Design review of a minibinder against an AAA family ATPase

Target, an AAA family ATPase from Alphaproteobacteria: MTELFQRIAIVGCSGGGKSTLARALAARTDLPLIHLDREFWQPGWKDKPPEAWLARHTALINEPRWIIEGSYAATLPERAAAADLIVFVDLPRWQCLWRILRRTLTTYGRVRDDMAPGCPERFNIAFLRYIWNFRAQNNPRIERAITCHEAVRLNTRQSVDVWLESIEP

Starting minibinder, 63 residues: MSENFDEKDAELAIMYASDGIPGSYSSVRKILKKNGVSKEEFKAEFYRRVPEKKKTNVFHFEQ

Structure prediction before any mutation:
């Protein structure tokens, strides 16, 4: 029951469904769920100072049981080394962009439940560009992590659902 | 890049710039200002340390 995976890292592009997968996985495994966006951002979309971010990230990965959802590729090497499994949600960037646009329109002005307080949804062209370029910016580091560690890649919504069903208690 | 750029500060700035998350460049700008490093100097050093990022244009410092 409890010996398969105790520390699971979920990475991938924003809009790819990482938070939804993470919540469903937490429900199946009873592992504590951590959203890195809630840890990195401060009210008013202010980034955490780098030293504080590194200290917080180190504290989180040193816990014995967790699901940590978020990419933050510069800190991924340490997170991957601590994790028992890396789940790479690798949906096509058009799907990620479309899901973000739809979410922005439907939740505009509200704070998502996987985001830090005081960070309401806003239309942000820079964020859309970031989504579009996510693979080019981050995939080399993510690919290295999944090559060196126990990992699963999920590149369609269907494969996410199938994999999640296979995690039946 | 010269030894004028504190190595710890350089590593922190590289970390944030390499993720390229919109809105996180304020910390990078603060570090550069503290160390007297221009955007152009930092961009050159970043691509020297992380050459695979040249194609991604991660230094789009929007105000």
């Amino acid at each position: 029951m409890t010996e398969l995976f105790q520390r699971i890292a979920i990475v991938g592009c924003s809009g790819g469904g990482k938070s939804t997968l993470a919540r469903a996985l937490a429900a199946r495994t009873d592992l504590p769920l951590i959203h890195l966006d809630r840890e990195f951002w401060q009210p008013g979309w202010k980034d955490k100072p780098p030293e504080a971010w590194l200290a917080r990230h180190t504290a989180l990965i040193n816990e014995p049981r967790w699901i940590i959802e978020g990419s933050y590729a510069a800190t991924l090497p340490e997170r991957a080394a601590a994790a028992d499994l890396i789940v790479f949600v690798d949906l096509p960037r058009w799907q990620c962009l479309w899901r973000i646009l739809r979410r922005t329109l439907t939740t505009y002005g509200r704070v998502r439940d996987d985001m830090a307080p005081g960070c309401p949804e806003r239309f942000n062209i820079a964020f859309l560009r970031y989504i579009w370029n996510f693979r080019a910016q981050n995939n080399p580091r993510i690919e290295r992590a999944i090559t060196c560690h126990e990992a699963v890649r999920l590149n369609t919504r269907q494969s996410v659902d199938v994999w999640l069903e296979s995690i039946e208690p | 890049m010269s030894e004028n750029f504190d190595e710890k500060d350089a590593e922190l700035a590289i970390m944030y710039a390499s993720d390229g998350i919109p809105g996180s460049y304020s910390s990078v700008r603060k570090i550069l200002k503290k160390n007297g490093v221009s955007k152009e100097e930092f961009k050159a050093e970043f691509y020297r340390r992380v050459p695979e990022k040249k194609k991604t244009n991660v230094f789009h410092f929007e105000q």

The site combined an aromatic surface, including target F40, W41, W53, Y72 and Y130, with a stretch bearing target D47, P50 and E51. In the starting model, the binder's first helix lay across it through L12, M15, Y16 and D19, and the following loop added I21, P22 and S24. Binder S26 and S27, in the second helix, hydrogen-bonded to target D47, while the binder's C-terminal loop reached target Q137.

Every structure and outcome here was computed, and none was confirmed by experiment. Each round was built on, and compared with, the best design so far, called the working design. All changes were made in the binder.

Round 1. Y16F, in the first helix, was disfavored by the calculation. The tyrosine had rested against target F40, D47, P50 and W53 and hydrogen-bonded to the backbone of target K48. Phenylalanine kept most of that packing but lost the bond and the D47 contact, and binder M15 left target P50. The hydroxyl probably helped anchor the ring, and Y16 stayed.

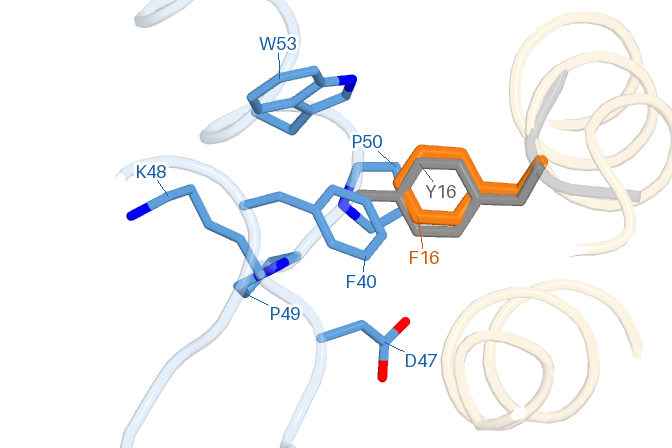
Y16F among target F40, K48, P50 and W53, with the old side chain in gray, the new one in orange and target residues in blue. Here and below, any dashes link polar atoms that lie close in one sampled model; only those that persist from model to model count as bonds in the text.

Round 2. S27K, in the second helix, was predicted to weaken binding greatly. The serine had hydrogen-bonded to target D47 while sitting against P50, and the variant could not be placed reliably on the target. Lysine near an aspartate looks attractive by charge, but there may have been too little room for it.

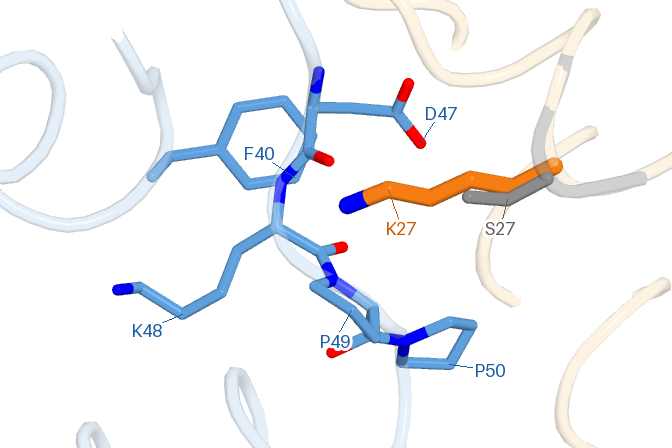
S27K, overlaid on the earlier pose, near target D47 and P50.

Round 3. With S27F, predicted affinity decreased sharply. No dependable binding mode emerged. Phenylalanine is bulky and cannot replace the serine hydroxyl's bond to target D47. Since a charged and an aromatic residue fared alike, size or hydrogen bonding seemed the likelier constraint, and S27 was retained.

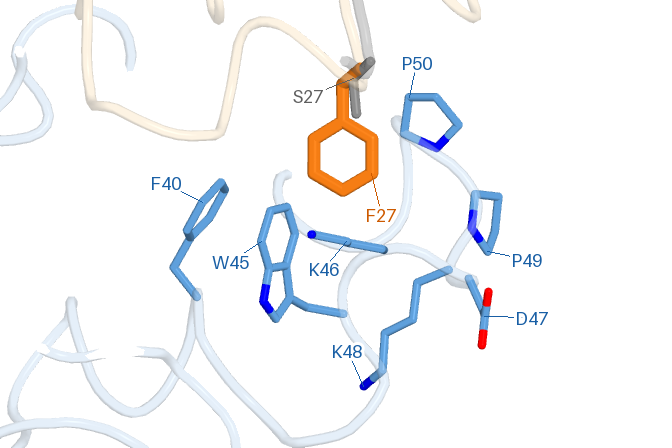
S27F beside target F40, W45, D47 and P50.

Round 4. M15Y, in the first helix, underperformed in silico by a wide margin. Methionine had fitted against target P50, L54 and A74, whereas the variant's position was uncertain. A flexible nonpolar chain may adapt to this patch in a way that a rigid ring cannot.

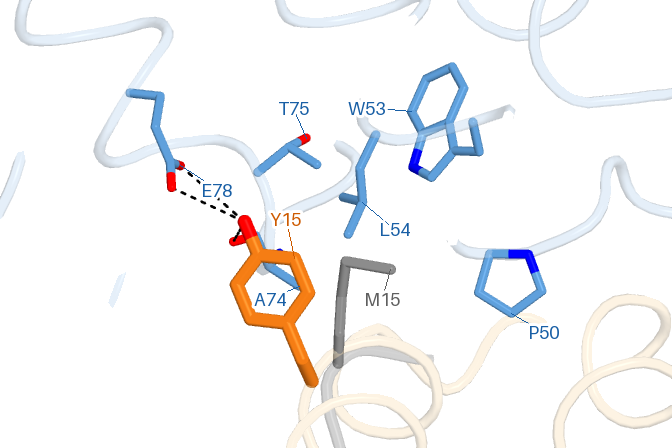
M15Y with target P50, L54, A74 and T75.

Round 5. Y16K was expected to reduce affinity severely. No trustworthy complex was obtained. Lysine removed both the hydroxyl that bonded to target K48 and the ring that met target F40, P50 and W53. The loss exceeded that of Y16F, suggesting that the ring mattered too, or that a charge was unwelcome there.

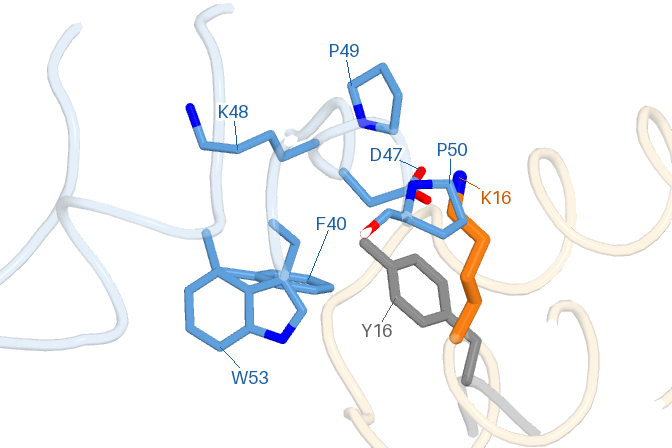
Y16K, superimposed on the earlier pose, among target F40, K48, P50 and W53.

Round 6. L12M in the first helix, with P22A and G23P in the next loop, was strongly disfavored. Binder L12 had contacted target P50 and E51, binder P22 had covered target A126, F127 and Y130, and binder G23 had only grazed the surface. The variant had no reliable placement. Moving the proline could have reshaped the loop, but no single change could be blamed.

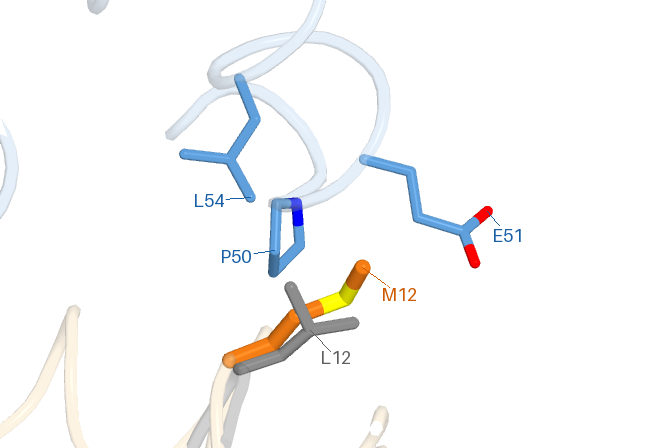
L12M next to target P50, E51 and L54.

Round 7. Predicted affinity decreased steeply when I21G, S27R and T56S were combined. The binder's position became unclear. Glycine removed the side chain that had lain against target W41, Y72 and Y130, and serine trimmed the one beside target A136 and Q137. Given the earlier results at binder position 27, the long arginine alone might have accounted for the loss.

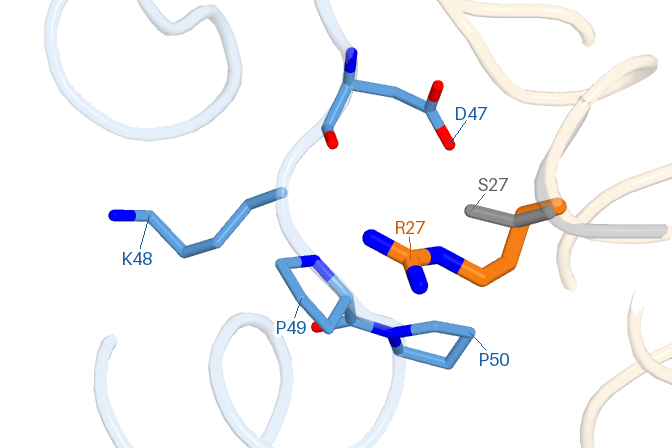
S27R, laid over the earlier pose, near target D47 and P50.

Round 8. S26K, in the second helix, left predicted affinity about the same. The serine's hydrogen bond to target D47 disappeared, and lysine found no lasting partner. Unlike its neighbor S27, binder S26 therefore appeared dispensable. The change was not adopted.

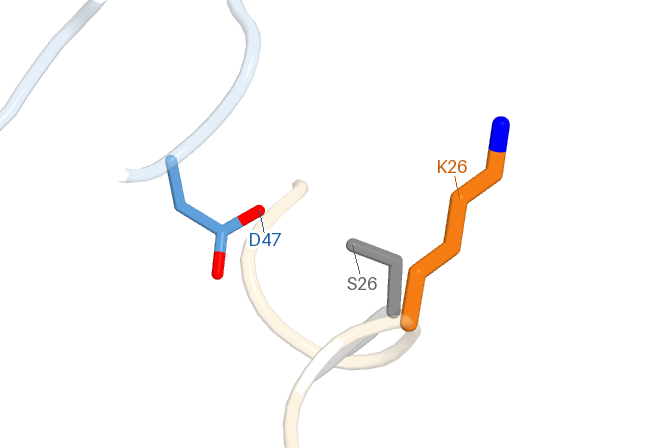
S26K beside target D47.

Round 9. D19Y, in the first helix, was predicted to strengthen binding. Aspartate had touched target Y72 and A74 and hydrogen-bonded to the backbone of A73 and A74. Tyrosine kept the packing, extended it to target F40 and bonded instead to target W53 and T75. A ring with a polar tip plausibly suited this aromatic surface better than a short acid. Elsewhere, binder S27 and T56 gained hydrogen bonds to target D47 and Q137, respectively, and binder D9 no longer sat near the like charge of target E51, though binder M15 and S24 lost some packing. This variant became the working design.

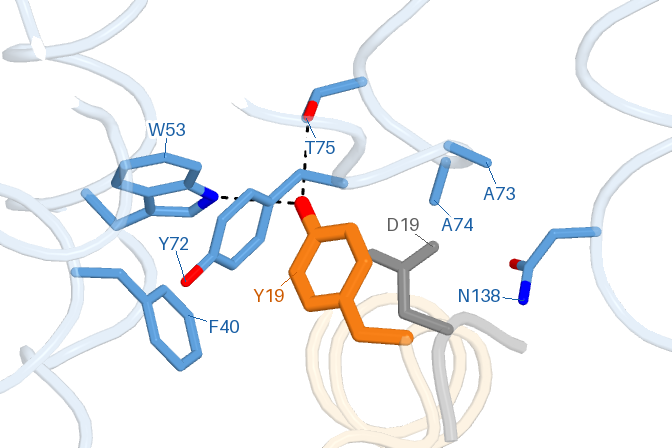
D19Y among target F40, W53, Y72, A74 and T75.

Round 10. E3K, near the N-terminus, made no appreciable difference in silico. Neither residue held a contact with the target, which probably explained why reversing the charge mattered so little. E3 remained.

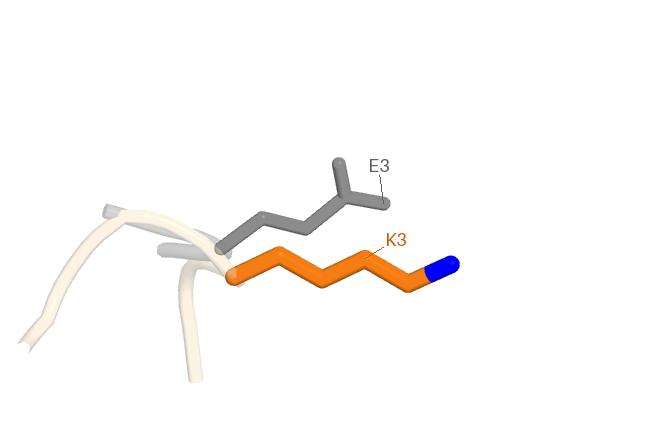
E3K, with no target residue near enough to be shown.

Round 11. Together, Y19D, S27K and H60F were expected to reduce affinity greatly. The complex could not be modelled with confidence. The set undid the tyrosine from round 9 and repeated a lysine change that had been strongly disfavored alone. Binder H60, in the C-terminal loop, had only brushed target A126, R129 and Y130, and the effect of replacing it could not be separated out.

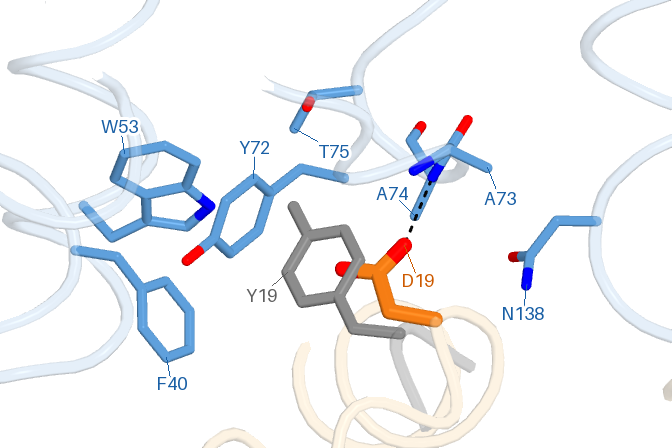
Y19D with target F40, W53, Y72 and T75.

Round 12. The combination of Y16V, I21F and N57T underperformed in silico. Valine reached only target P50, giving up F40, D47, W53 and the bond to K48. Binder F21 kept the isoleucine's aromatic partners and added target F40, while binder position 57 stayed at the fringe of target Q137. Binder M15 also gained packing and T56 a hydrogen bond. The loss of Y16 probably outweighed these additions, leaving the merit of F21 unresolved.

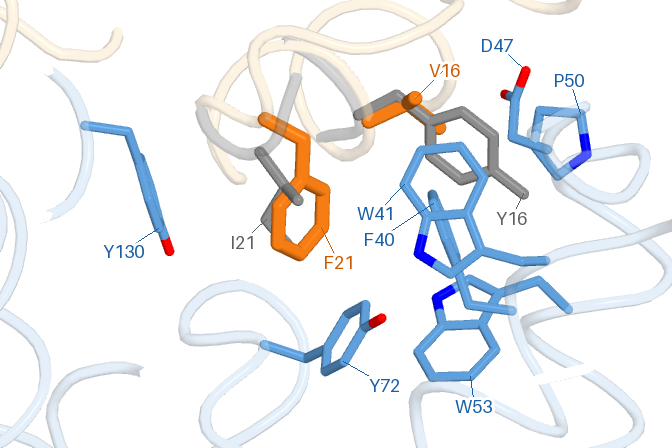
Y16V and I21F against target F40, W41, P50, W53, Y72 and Y130.

Round 13. S26G was essentially neutral in the calculation. In the working design, S26 bonded to target D47 through its backbone, and glycine made only glancing contact. Binder M15 and Q63 picked up target T75 and A126, while binder S18 lost a hydrogen bond to target R141. The side chain at position 26 again seemed unimportant, and the working design stood.

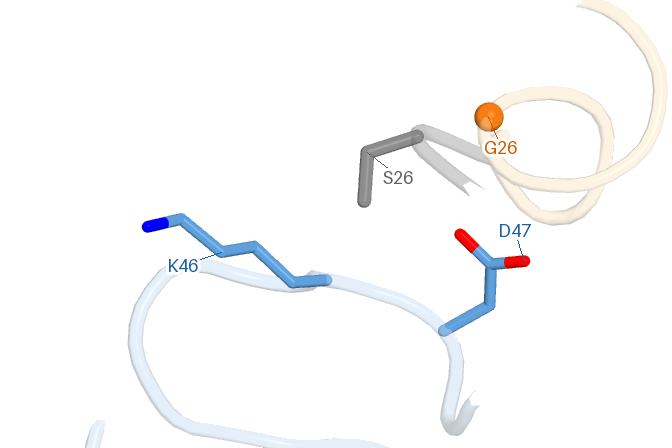
S26G near target K46 and D47.

Round 14. Predicted affinity increased with K8R, S26G and V58G. In the first helix, binder K8 had lacked a steady partner, whereas arginine formed a salt bridge with target E51. Binder G26 kept the backbone bond to target D47. In the C-terminal loop, G58 largely gave up the valine's contact with target Q137, and binder T56 traded packing there for a backbone hydrogen bond. The salt bridge was a plausible source of the gain, but K8R was not tested alone. All three changes were carried forward.

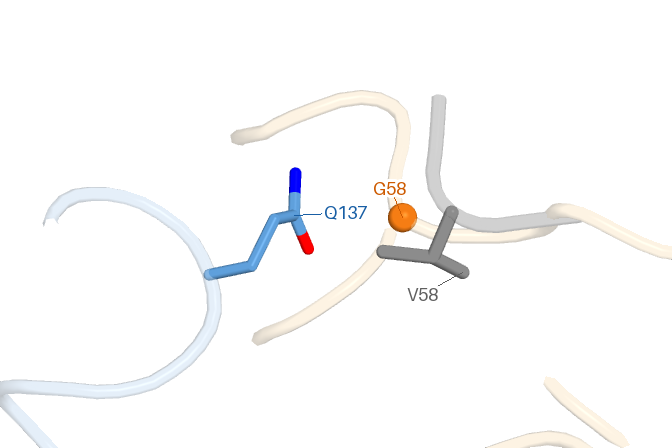
V58G near target Q137, with the old binder overlaid on the new pose.

Round 15. L12Y, S27T and E52D were predicted to weaken binding substantially. No convincing arrangement was found. Tyrosine added bulk beside target P50 and E51, threonine added a methyl group at the sensitive binder position 27, and aspartate shortened a loop side chain that had formed a salt bridge with target R144. Any of these could have contributed.

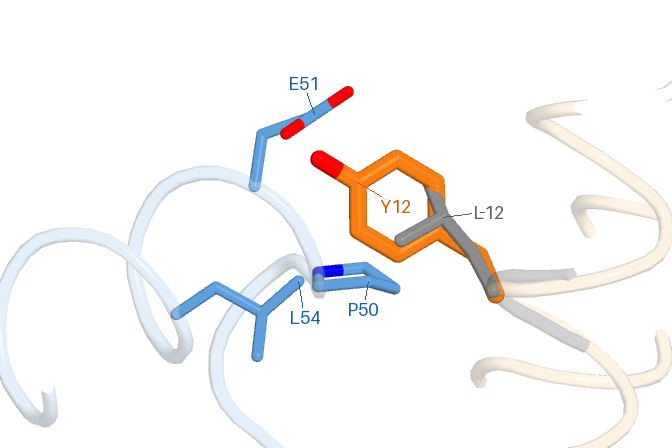
L12Y, placed on the earlier pose, beside target P50, E51 and L54.

Round 16. The calculation heavily disfavored M15G, S18Y and G23M as a set. The variant's binding mode was unresolved. Binder M15 had lain against target L54 and T75, and glycine would remove that packing and might loosen the helix. Binder S18 had skimmed target A74 and R141, and binder G23 had skimmed target W41, W45 and D47, so large replacements may have crowded those edges.

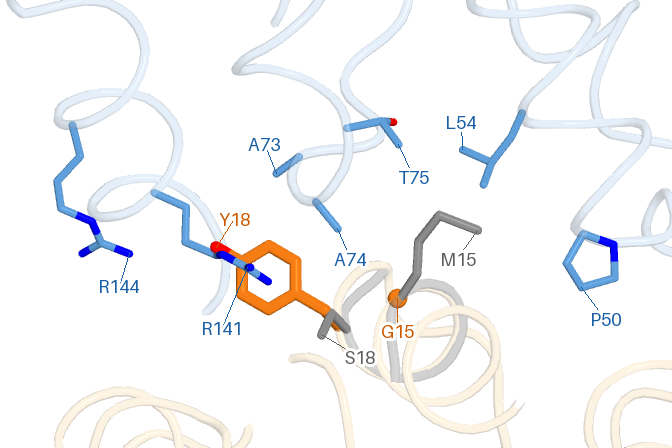
M15G and S18Y, overlaid on the earlier pose, with target L54, A74, T75 and R141.

Round 17. A variant carrying S18D, V28I and N57K outperformed the working design in silico. Where serine had made only light contact, binder D18 settled against target A74 and formed a salt bridge with R141. Binder position 28 remained off the interface, and position 57 remained marginal. Binder Y19 gained packing with target W53, and binder K53 exchanged its hydrogen bond to target Q137 for packing. The new charge pair was the most visible explanation, although it was not isolated. All three changes entered the working design.

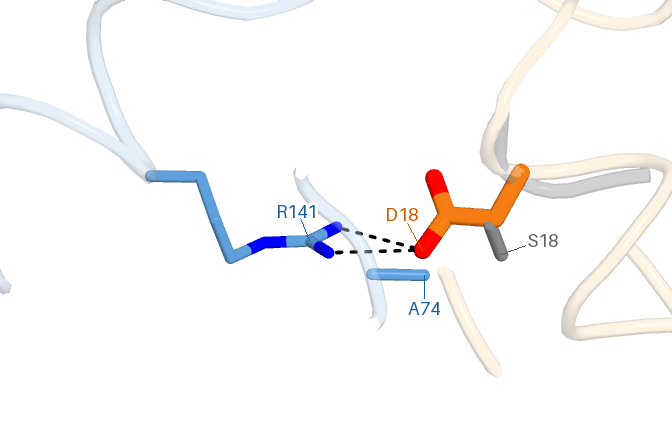
S18D beside target A74 and R141.

Round 18. Y16W, D18W and G23M brought a large decrease in predicted affinity. The binder could no longer be positioned reliably. The set removed the hydroxyl bonded to target K48 and the acid paired with target R141, while enlarging every altered position. Lost polar contacts and crowding were both possible causes, and the variant was dropped.

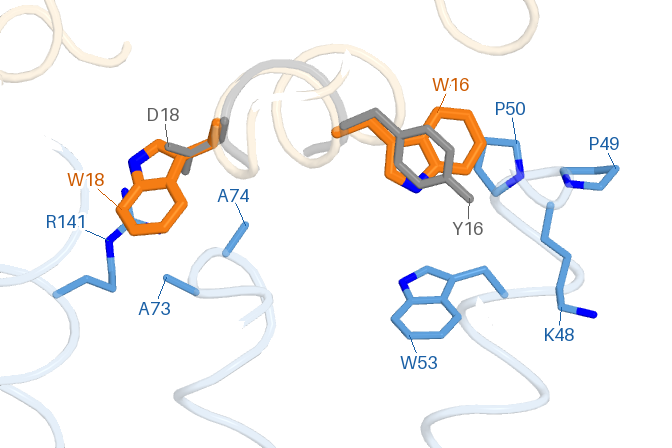
Y16W and D18W, superimposed on the earlier pose, among target K48, P50, W53, A74 and R141.

The best design overall came from round 17 and carried K8R, S18D, D19Y, S26G, V28I, N57K and V58G. It far outperformed the starting design in silico, and its interface was predicted with confidence.

Final sequence: MSENFDERDAELAIMYADYGIPGSYGSIRKILKKNGVSKEEFKAEFYRRVPEKKKTKGFHFEQ

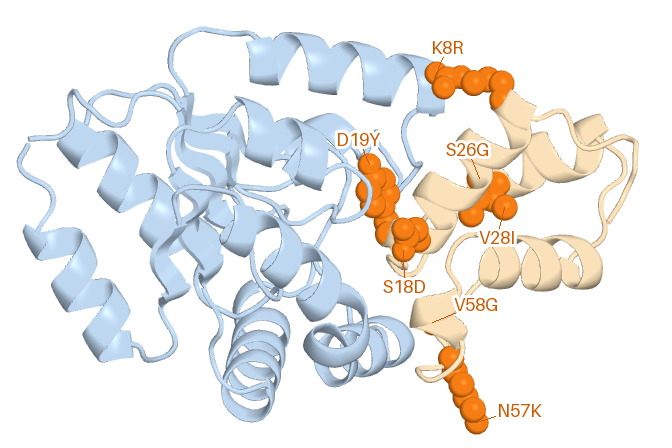
The whole final complex, with the target in pale blue, the binder in pale orange and side chains that differ from the start as orange spheres.

For this target, the predictions favored a helix presenting tyrosines at binder positions 16 and 19. Both rings met target F40 and W53, and both residues made hydrogen bonds, the first to the target's K48 backbone and the second to its W53 and T75. The predictions also favored a small serine at binder position 27, beside target D47 and P50. These preferences had the firmest support because each was tested by a single change.

Around that core, the favored designs kept nonpolar side chains at binder L12, M15, I21 and P22. At the edges they matched the target's charges, with binder R8 facing target E51, binder D18 facing target R141, and binder E52 facing target R141 and R144. Apart from M15, the evidence for these came from modelled contacts and combined changes. Binder positions 3 and 26 tolerated the replacements tried. The predictions argued against large residues at binder position 27, tyrosine at 15 and giving up the tyrosine at 16, and more tentatively against bulky residues at 18 or replacing the loop's P22 and G23.